Designing an antibody against a cyclin-like domain

The surface we are looking at belongs to a cyclin-like domain-containing protein from Bilateria. Our binder, an antibody Fv, covers parts of its helices and an adjoining loop, a patch that mixes charged side chains, greasy ones and exposed backbone.

Here is the target: MAGAQEKWYFTKDQLQNSPSRKCGLDADKELAYRQQAANLIQDMGQRLQVSQLCINTAIVYMHRFYAFHSFTQFHRNAIAAAALFLAAKVEEQPRKLEYVIKVAHVCLHRGEGVNALTSEQYQEQI

And here is the starting antibody: VH: EVQLQQSGAEVVRSGASVKLSCTASGFSITNAYMHWVKQRPEKGLEWIGWINKDGDTKYVPKFQGKATMTADTSSNTAYLQLSSLTSEDTAVYYCNAFFNENGKDVDYWGQGTLVTVSA VL: DIVMTQSQKFMSTSVGDRVSITCKASQNIENFLAWYQQKPGQSPKLMIYSATIRATGVPDRFTGSGSGTDFTLTISNMQSEDLADYFCQQLLLTPFTFGAGTKLELK

The two are predicted to dock like this:
Amino acid sequence: MAGAQEKWYFTKDQLQNSPSRKCGLDADKELAYRQQAANLIQDMGQRLQVSQLCINTAIVYMHRFYAFHSFTQFHRNAIAAAALFLAAKVEEQPRKLEYVIKVAHVCLHRGEGVNALTSEQYQEQI
Amino acid sequence: EVQLQQSGAEVVRSGASVKLSCTASGFSITNAYMHWVKQRPEKGLEWIGWINKDGDTKYVPKFQGKATMTADTSSNTAYLQLSSLTSEDTAVYYCNAFFNENGKDVDYWGQGTLVTVSA
Amino acid sequence: DIVMTQSQKFMSTSVGDRVSITCKASQNIENFLAWYQQKPGQSPKLMIYSATIRATGVPDRFTGSGSGTDFTLTISNMQSEDLADYFCQQLLLTPFTFGAGTKLELK
């Protein structure tokens, strides 16, 4: 899955017939959520020092997930982190789940510090 | 483009208070943790704390009671108030914020405000 | 609090040299470390984040390395405009402490 081909996933038949559209999310919102999730995966992957191949694999996993599931039912931030964790294992570049969660927190809450992470937040990263 | 514009230099008497401002343009402070950093020539950089959009703050303990951070989202401005000033408070004070742009971290710093505490 | 130690306060160098500035954390901060450049009269400028990632516009001659407790900023092919103070900062846990800085000077 190359970055140049990524916009093909975003544009036509999938947006019109997606589970998110069936749950009432408009096409502009779904496209924005897909872009936000892809950007988060890219940022996390760079911080985790995994290969671009691994990052691209995770982005494909995210797009495939949302081909069958709605953004209204599965929050994009959790799925982005899960996709990257899985892709890292599949591409033989595994990272500890705790580390992935800390990196996700930093990407989402720049400058806050990870002092605020709770055990419940760790558990949500399945 | 993003800019953090800080208020001008201050000369204030020992024992007084001063309130410094940091006005953002090109982004909303509701999207960032606004940080304050103190710099004295011989002491390097000292992190004071941050304030978020909800008014939550985090301070280094030595600045508790000395520094008070506030924010006004309608004017897109963060404030640092320093009270009971002493010669130890003579320093340049910076505001800064961290963002992600196009998948990369970017930080923006104000130009700094010199506070000089006179006897 | 996490203490960040830059053991060399001053380093003498020449244009074209390879320079390595070190920073040691008092506990494991994984890769949550930033490097800043500061020239006289200017605010700090982010050079490296996440220990190894160059910020936008930072020349390729700046390289960050290390993880855990030991970190290095390396400047290959030193240029005159690189003469500045360099600070590390840990960004894992508040308070976000800085190292004391390393000043690069011409021989």

All the structures and binding effects we discuss are computed, and none is measured. Residues marked heavy or light are the antibody's, numbered sequentially along each chain; the others are the target's. Each trial is compared with the parent sequence, the best design up to that point.

Trial 1. We begin with F to M at heavy position 98 and N to L at light position 31. The phenylalanine grazes R110 and G111; the asparagine hydrogen-bonds to Y99 and the R47 backbone. The resulting sequence is predicted to bind more tightly, and becomes the parent. Heavy M98 settles against R110 and G111, while light L31 trades its hydrogen bonds for contact with Q49. Flexible methionine may fit the loop better, though either mutation could be responsible.

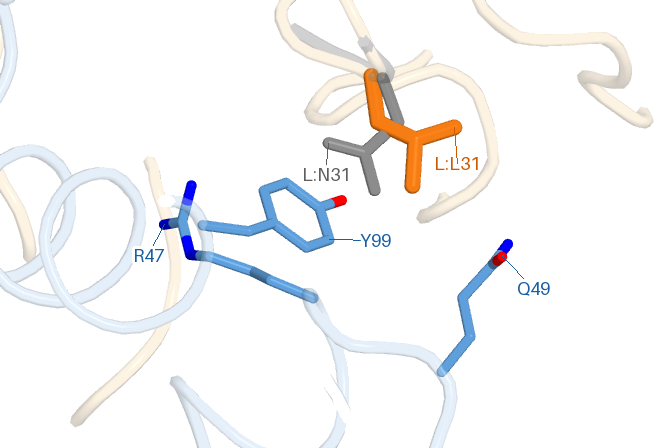
N to L at light position 31 near R47, Q49 and Y99, with the old side chain gray, the new one orange and target residues blue. Each close-up shows one of several predicted models, with close polar atoms joined by dashes; the text counts only contacts that most of the models share.

Trial 2. Next come F to Y at heavy position 99 and D to W at heavy position 107, both in CDR-H3. The phenylalanine brushes R110, and the aspartate forms a salt bridge with it. In the prediction, this pair greatly hinders binding. No reliable pose emerges, but removing a negative charge beside an arginine is a plausible cause.

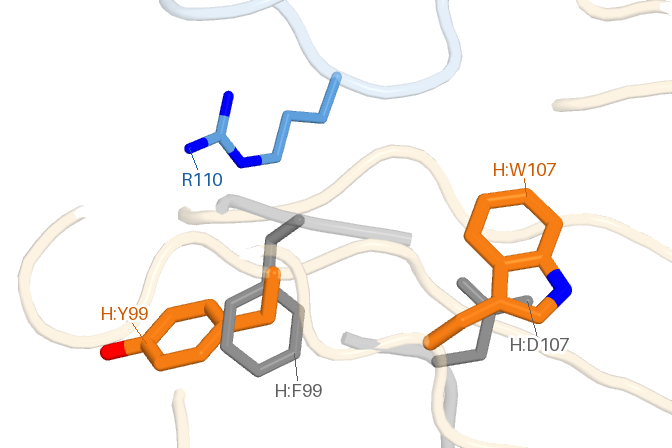
F to Y at heavy position 99 and D to W at heavy position 107, with R110.

Trial 3. We try M to F at heavy position 98, F to L at heavy position 99, and L to I at light position 93. The heavy methionine lies against R110 and G111, its neighbor skims R110, and the light leucine touches V114 and N115. The modelled interface is likely worse than the parent's. Light I93 keeps its contacts, but both heavy residues only graze R110, which loses its bonds to heavy V106 and D107. That loosening may explain the result.

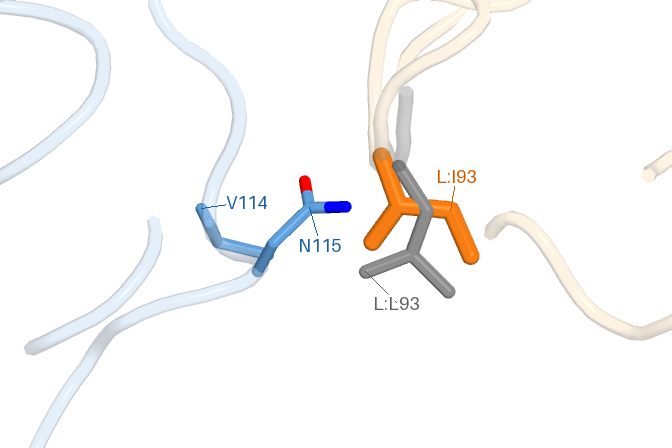
L to I at light position 93, with V114 and N115.

Trial 4. Now take N to V at heavy position 100, which hydrogen-bonds to D43, and S to V at light position 50, which just reaches R47. The computed verdict is an impaired binder. Heavy V100 meets C107 and R110, and light V50 meets R47, while light Y49 and I53 lose that arginine. Greasy contact seems a poor exchange for a polar partner to D43.

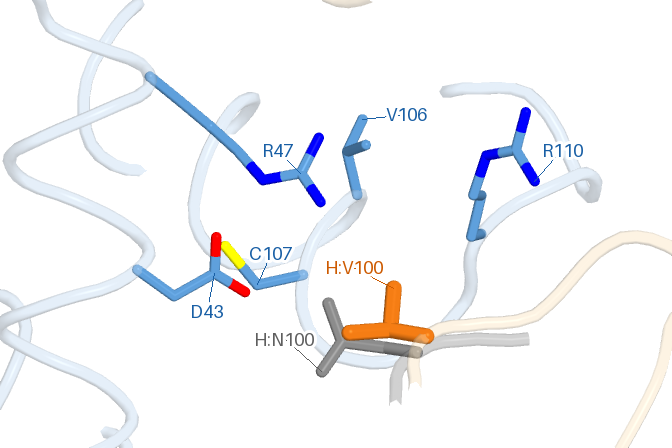
N to V at heavy position 100, with D43, R47, V106, C107 and R110.

Trial 5. The mutations are Y to K at light position 49, a framework residue resting on R47, and F to G at light position 96, which covers G111, E112 and G113. This sequence is expected to bind far more loosely. The model cannot place it with confidence. Lysine may repel R47, and glycine leaves no side chain to cover the loop.

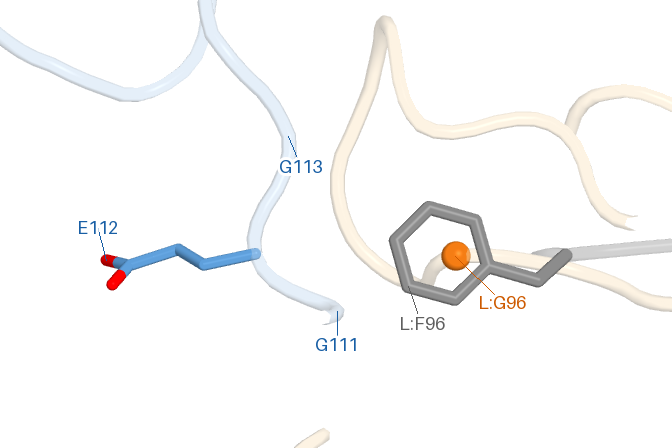
F to G at light position 96, with G111, E112 and G113.

Trial 6. We return to heavy position 100 and its hydrogen bond to D43 with N to K, adding E to W at light position 30, which touches Y99 and pairs with K102. The combination is predicted to help binding, and we carry both forward. Heavy K100 forms a salt bridge with D43, hydrogen-bonds to the C107 backbone and leans on R110. Light W30 lies against K96 and Y99. Together these gains apparently outweigh the lost K102 salt bridge and the new lysine's closeness to positive R47.

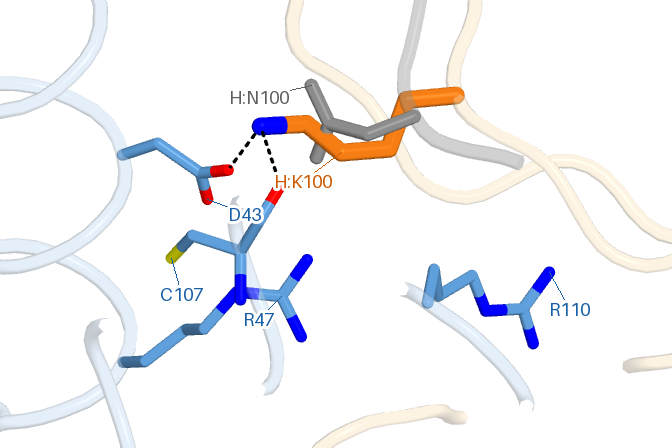
N to K at heavy position 100, with D43, R47, C107 and R110.

Trial 7. Here we have Y to H at heavy position 33, M to L at heavy position 98, and L to I at light position 31. The tyrosine touches G111 and hydrogen-bonds to E112, the methionine contacts R110 and G111, and the leucine touches Q49. The predicted interface falls short of the parent's. Both heavy replacements keep their contacts, the histidine adds a bond to the R110 backbone, and light I31 shifts to Y99. The cost may lie elsewhere: heavy D107 loses R110, and light F32 loses Y99.

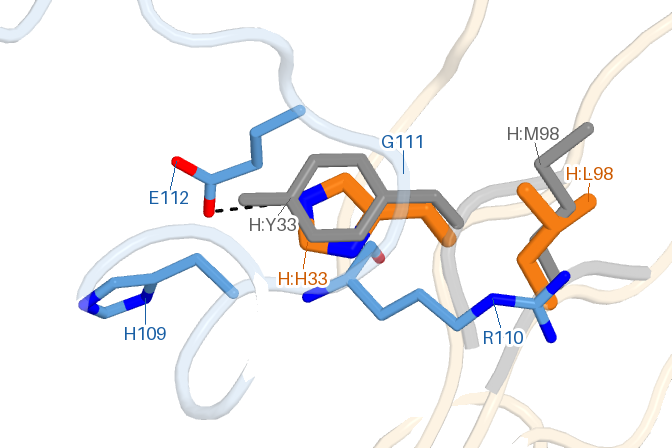
Y to H at heavy position 33 and M to L at heavy position 98, with H109 through E112.

Trial 8. Consider Y to F at heavy position 33, L to D at light position 92, and F to N at light position 96. The tyrosine hydrogen-bonds to E112, the leucine touches K102 and bonds backbone to backbone with V114, and the phenylalanine covers G111 through G113. The model's verdict is a severely impaired binder. Light D92 gains a salt bridge with K102, but the E112 and V114 bonds disappear and light N96 holds nothing steadily. One new charge pair probably cannot replace so much grip on the loop.

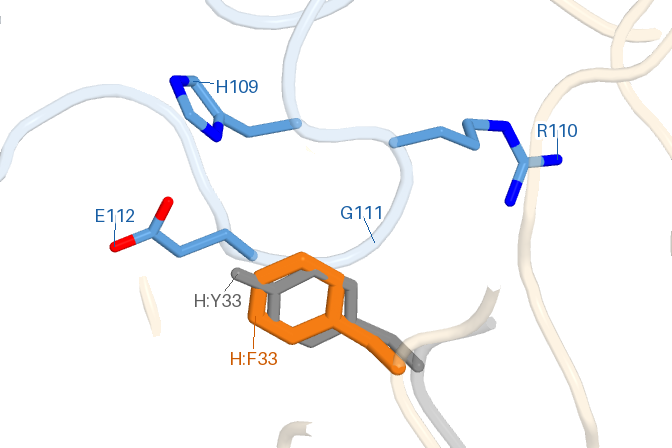
Y to F at heavy position 33, with H109 through E112.

Trial 9. We pair Y to R at light position 49, now only brushing R47, with L to K at light position 92, which sits against K102 and V114. The sequence is predicted to bind much more loosely. There is no trustworthy pose, though each mutation puts a positive charge near another, so repulsion is a reasonable guess.

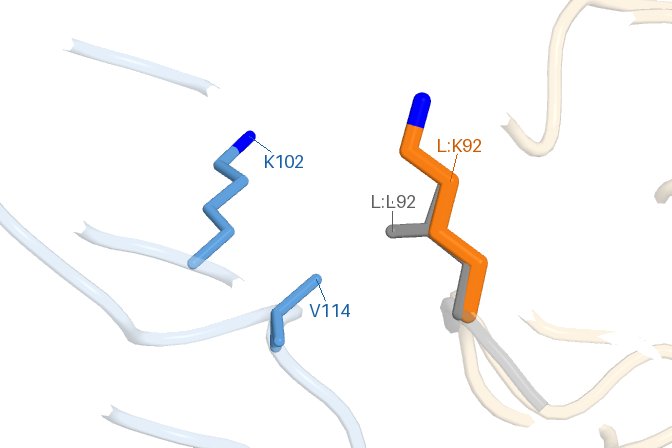
L to K at light position 92, with K102 and V114.

Trial 10. Now it is Y to S at light position 49, at the edge of R47, and F to W at light position 96, over G111 through G113. By computation, these mutations strongly hinder binding. The serine makes no lasting contact. The tryptophan still covers the loop, but heavy Y33 loses its bond to E112, heavy M98 its contact with R110, and light L92 its backbone bond to V114. The larger ring may nudge the loop out of place.

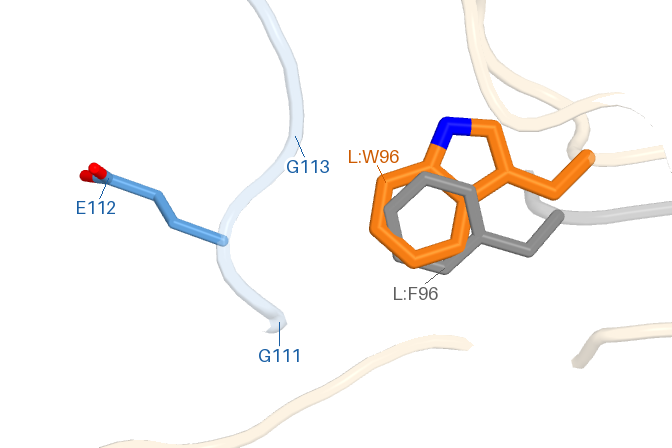
F to W at light position 96, with G111, E112 and G113.

Trial 11. We make D to G at heavy position 54, M to A at heavy position 98, and T to V at light position 94. The aspartate has no stable contact, the methionine lies on R110 and G111, and the threonine hydrogen-bonds to N115. The computed interface is likely far worse than the parent's. Without a dependable pose, we can only suspect the shortened heavy side chain or the missing threonine hydroxyl.

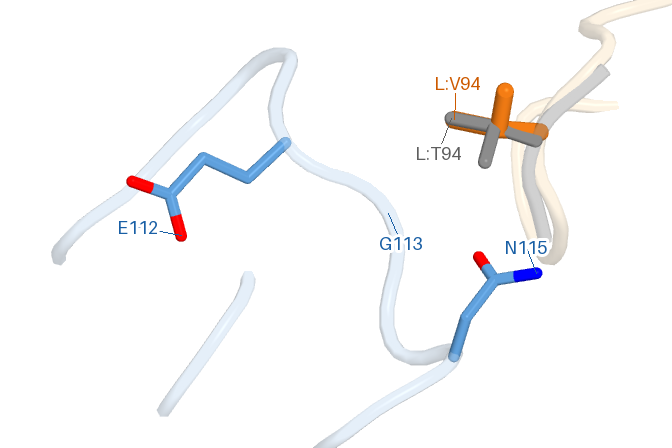
T to V at light position 94, with E112, G113 and N115.

Trial 12. Take D to E at heavy position 105, which forms salt bridges with R47 and R110, and F to T at light position 96, on the G111 to G113 stretch. The predicted verdict is a greatly impaired binder. No convincing pose appears. The charge is preserved, so the glutamate's extra length or the loss of the ring may be responsible.

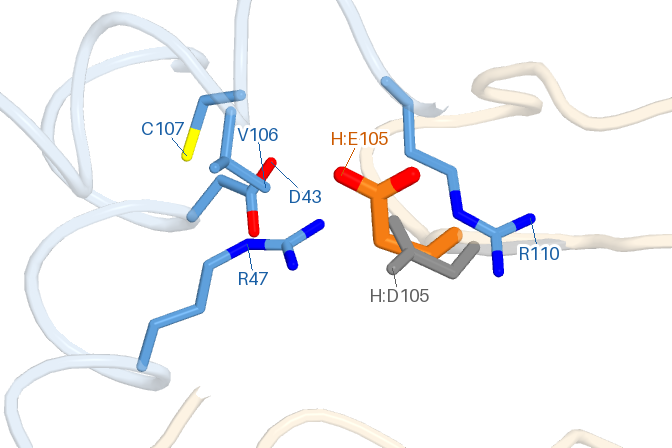
D to E at heavy position 105, laid onto the earlier design's pose, with D43, R47, V106, C107 and R110.

Trial 13. This time we have D to G at heavy position 105, V to I at heavy position 106, and S to G at light position 50. The aspartate bridges both arginines, the valine's backbone bonds to R110, and the serine grazes R47. This sequence is modelled as binding far more loosely. Its placement is uncertain, but giving up the partner of both arginines looks costly.

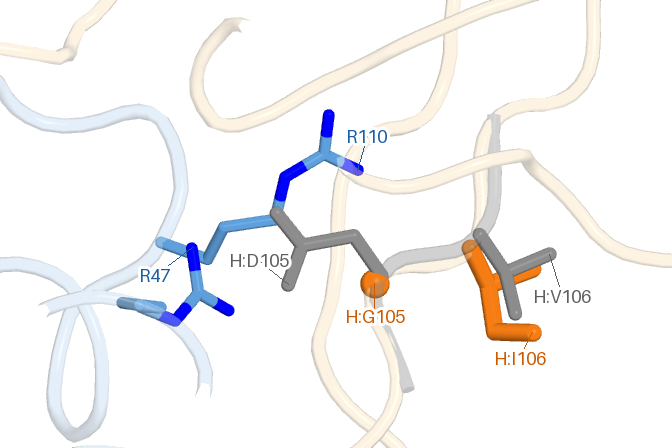
D to G at heavy position 105 and V to I at heavy position 106, laid onto the earlier design's pose, with R47 and R110.

Trial 14. We try F to M at heavy position 99, L to S at light position 31, and S to N at light position 50. The phenylalanine's backbone bonds to R110, the leucine touches Q49, and the serine hardly reaches R47. These mutations are predicted to help binding, and all enter the parent sequence. Heavy M99 keeps the backbone bond, light S31 hydrogen-bonds to Y99, and light N50 bonds to the R47 backbone. This restores both hydrogen-bond partners that light N31 originally had, which may account for the gain.

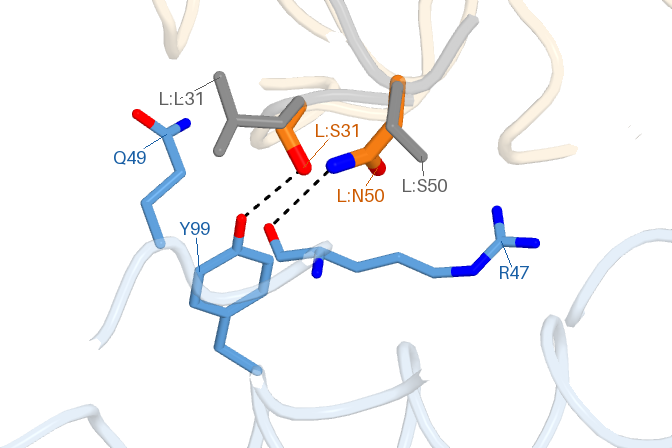
L to S at light position 31 and S to N at light position 50, with R47, Q49 and Y99.

Trial 15. Here are D to Q at heavy position 105, between R47 and R110, and F to L at light position 96, against G111 through G113. The modelled interface is likely much worse than the parent's. The pose is unresolved. Glutamine cannot form salt bridges and leucine lacks a flat face, and either could matter.

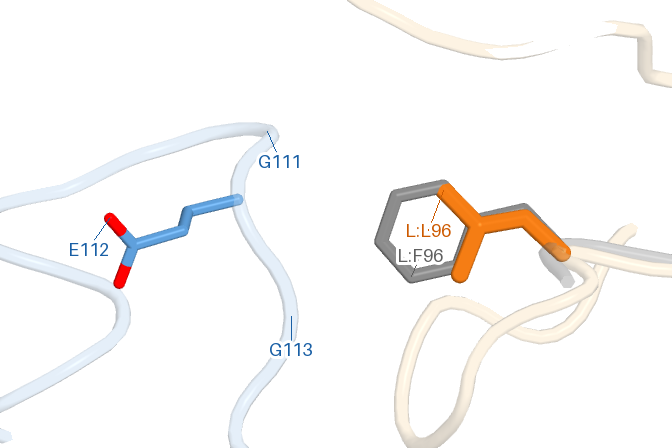
D to Q at heavy position 105 and its companion mutation are tested together; shown is F to L at light position 96, laid onto the earlier design's pose, with G111, E112 and G113.

The best design is therefore the one from trial 14, carrying heavy M98, M99 and K100 and light W30, S31 and N50. It is predicted to bind far better than the start, with moderate confidence in its interface.

Its sequence is: VH: EVQLQQSGAEVVRSGASVKLSCTASGFSITNAYMHWVKQRPEKGLEWIGWINKDGDTKYVPKFQGKATMTADTSSNTAYLQLSSLTSEDTAVYYCNAMMKENGKDVDYWGQGTLVTVSA VL: DIVMTQSQKFMSTSVGDRVSITCKASQNIWSFLAWYQQKPGQSPKLMIYNATIRATGVPDRFTGSGSGTDFTLTISNMQSEDLADYFCQQLLLTPFTFGAGTKLELK

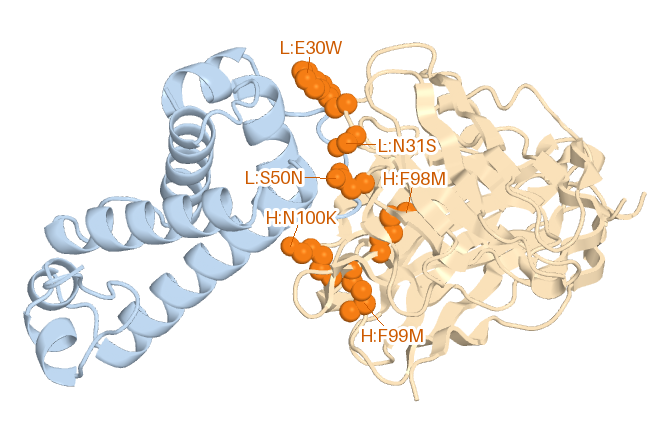
The final complex, with the target pale blue, the binder pale orange and side chains that differ from the start as orange spheres.

So what does this target want? Mutations always came in groups, so each preference is an inference. The predictions favor a close fit to the loop from R110 to N115: flexible heavy M98, aromatic light F96, greasy light L92 and L93, and hydrogen bonds from heavy Y33, H35 and W50 and light T94. They favor matched charges, with aspartates at heavy positions 105 and 107 for the arginines and lysine at heavy position 100 for D43. Around Y99 and K102 they favor the rings of light W30 and F32, with small polar residues at light positions 31 and 50 bonding to Y99 and R47.

They argue against positive charge at light positions 49 and 92, and against stripping hydrogen bonds from the loop. Above all, they favor leaving light F96, light Y49 and heavy D105 alone, since every variant that replaced one of them is predicted to bind far worse.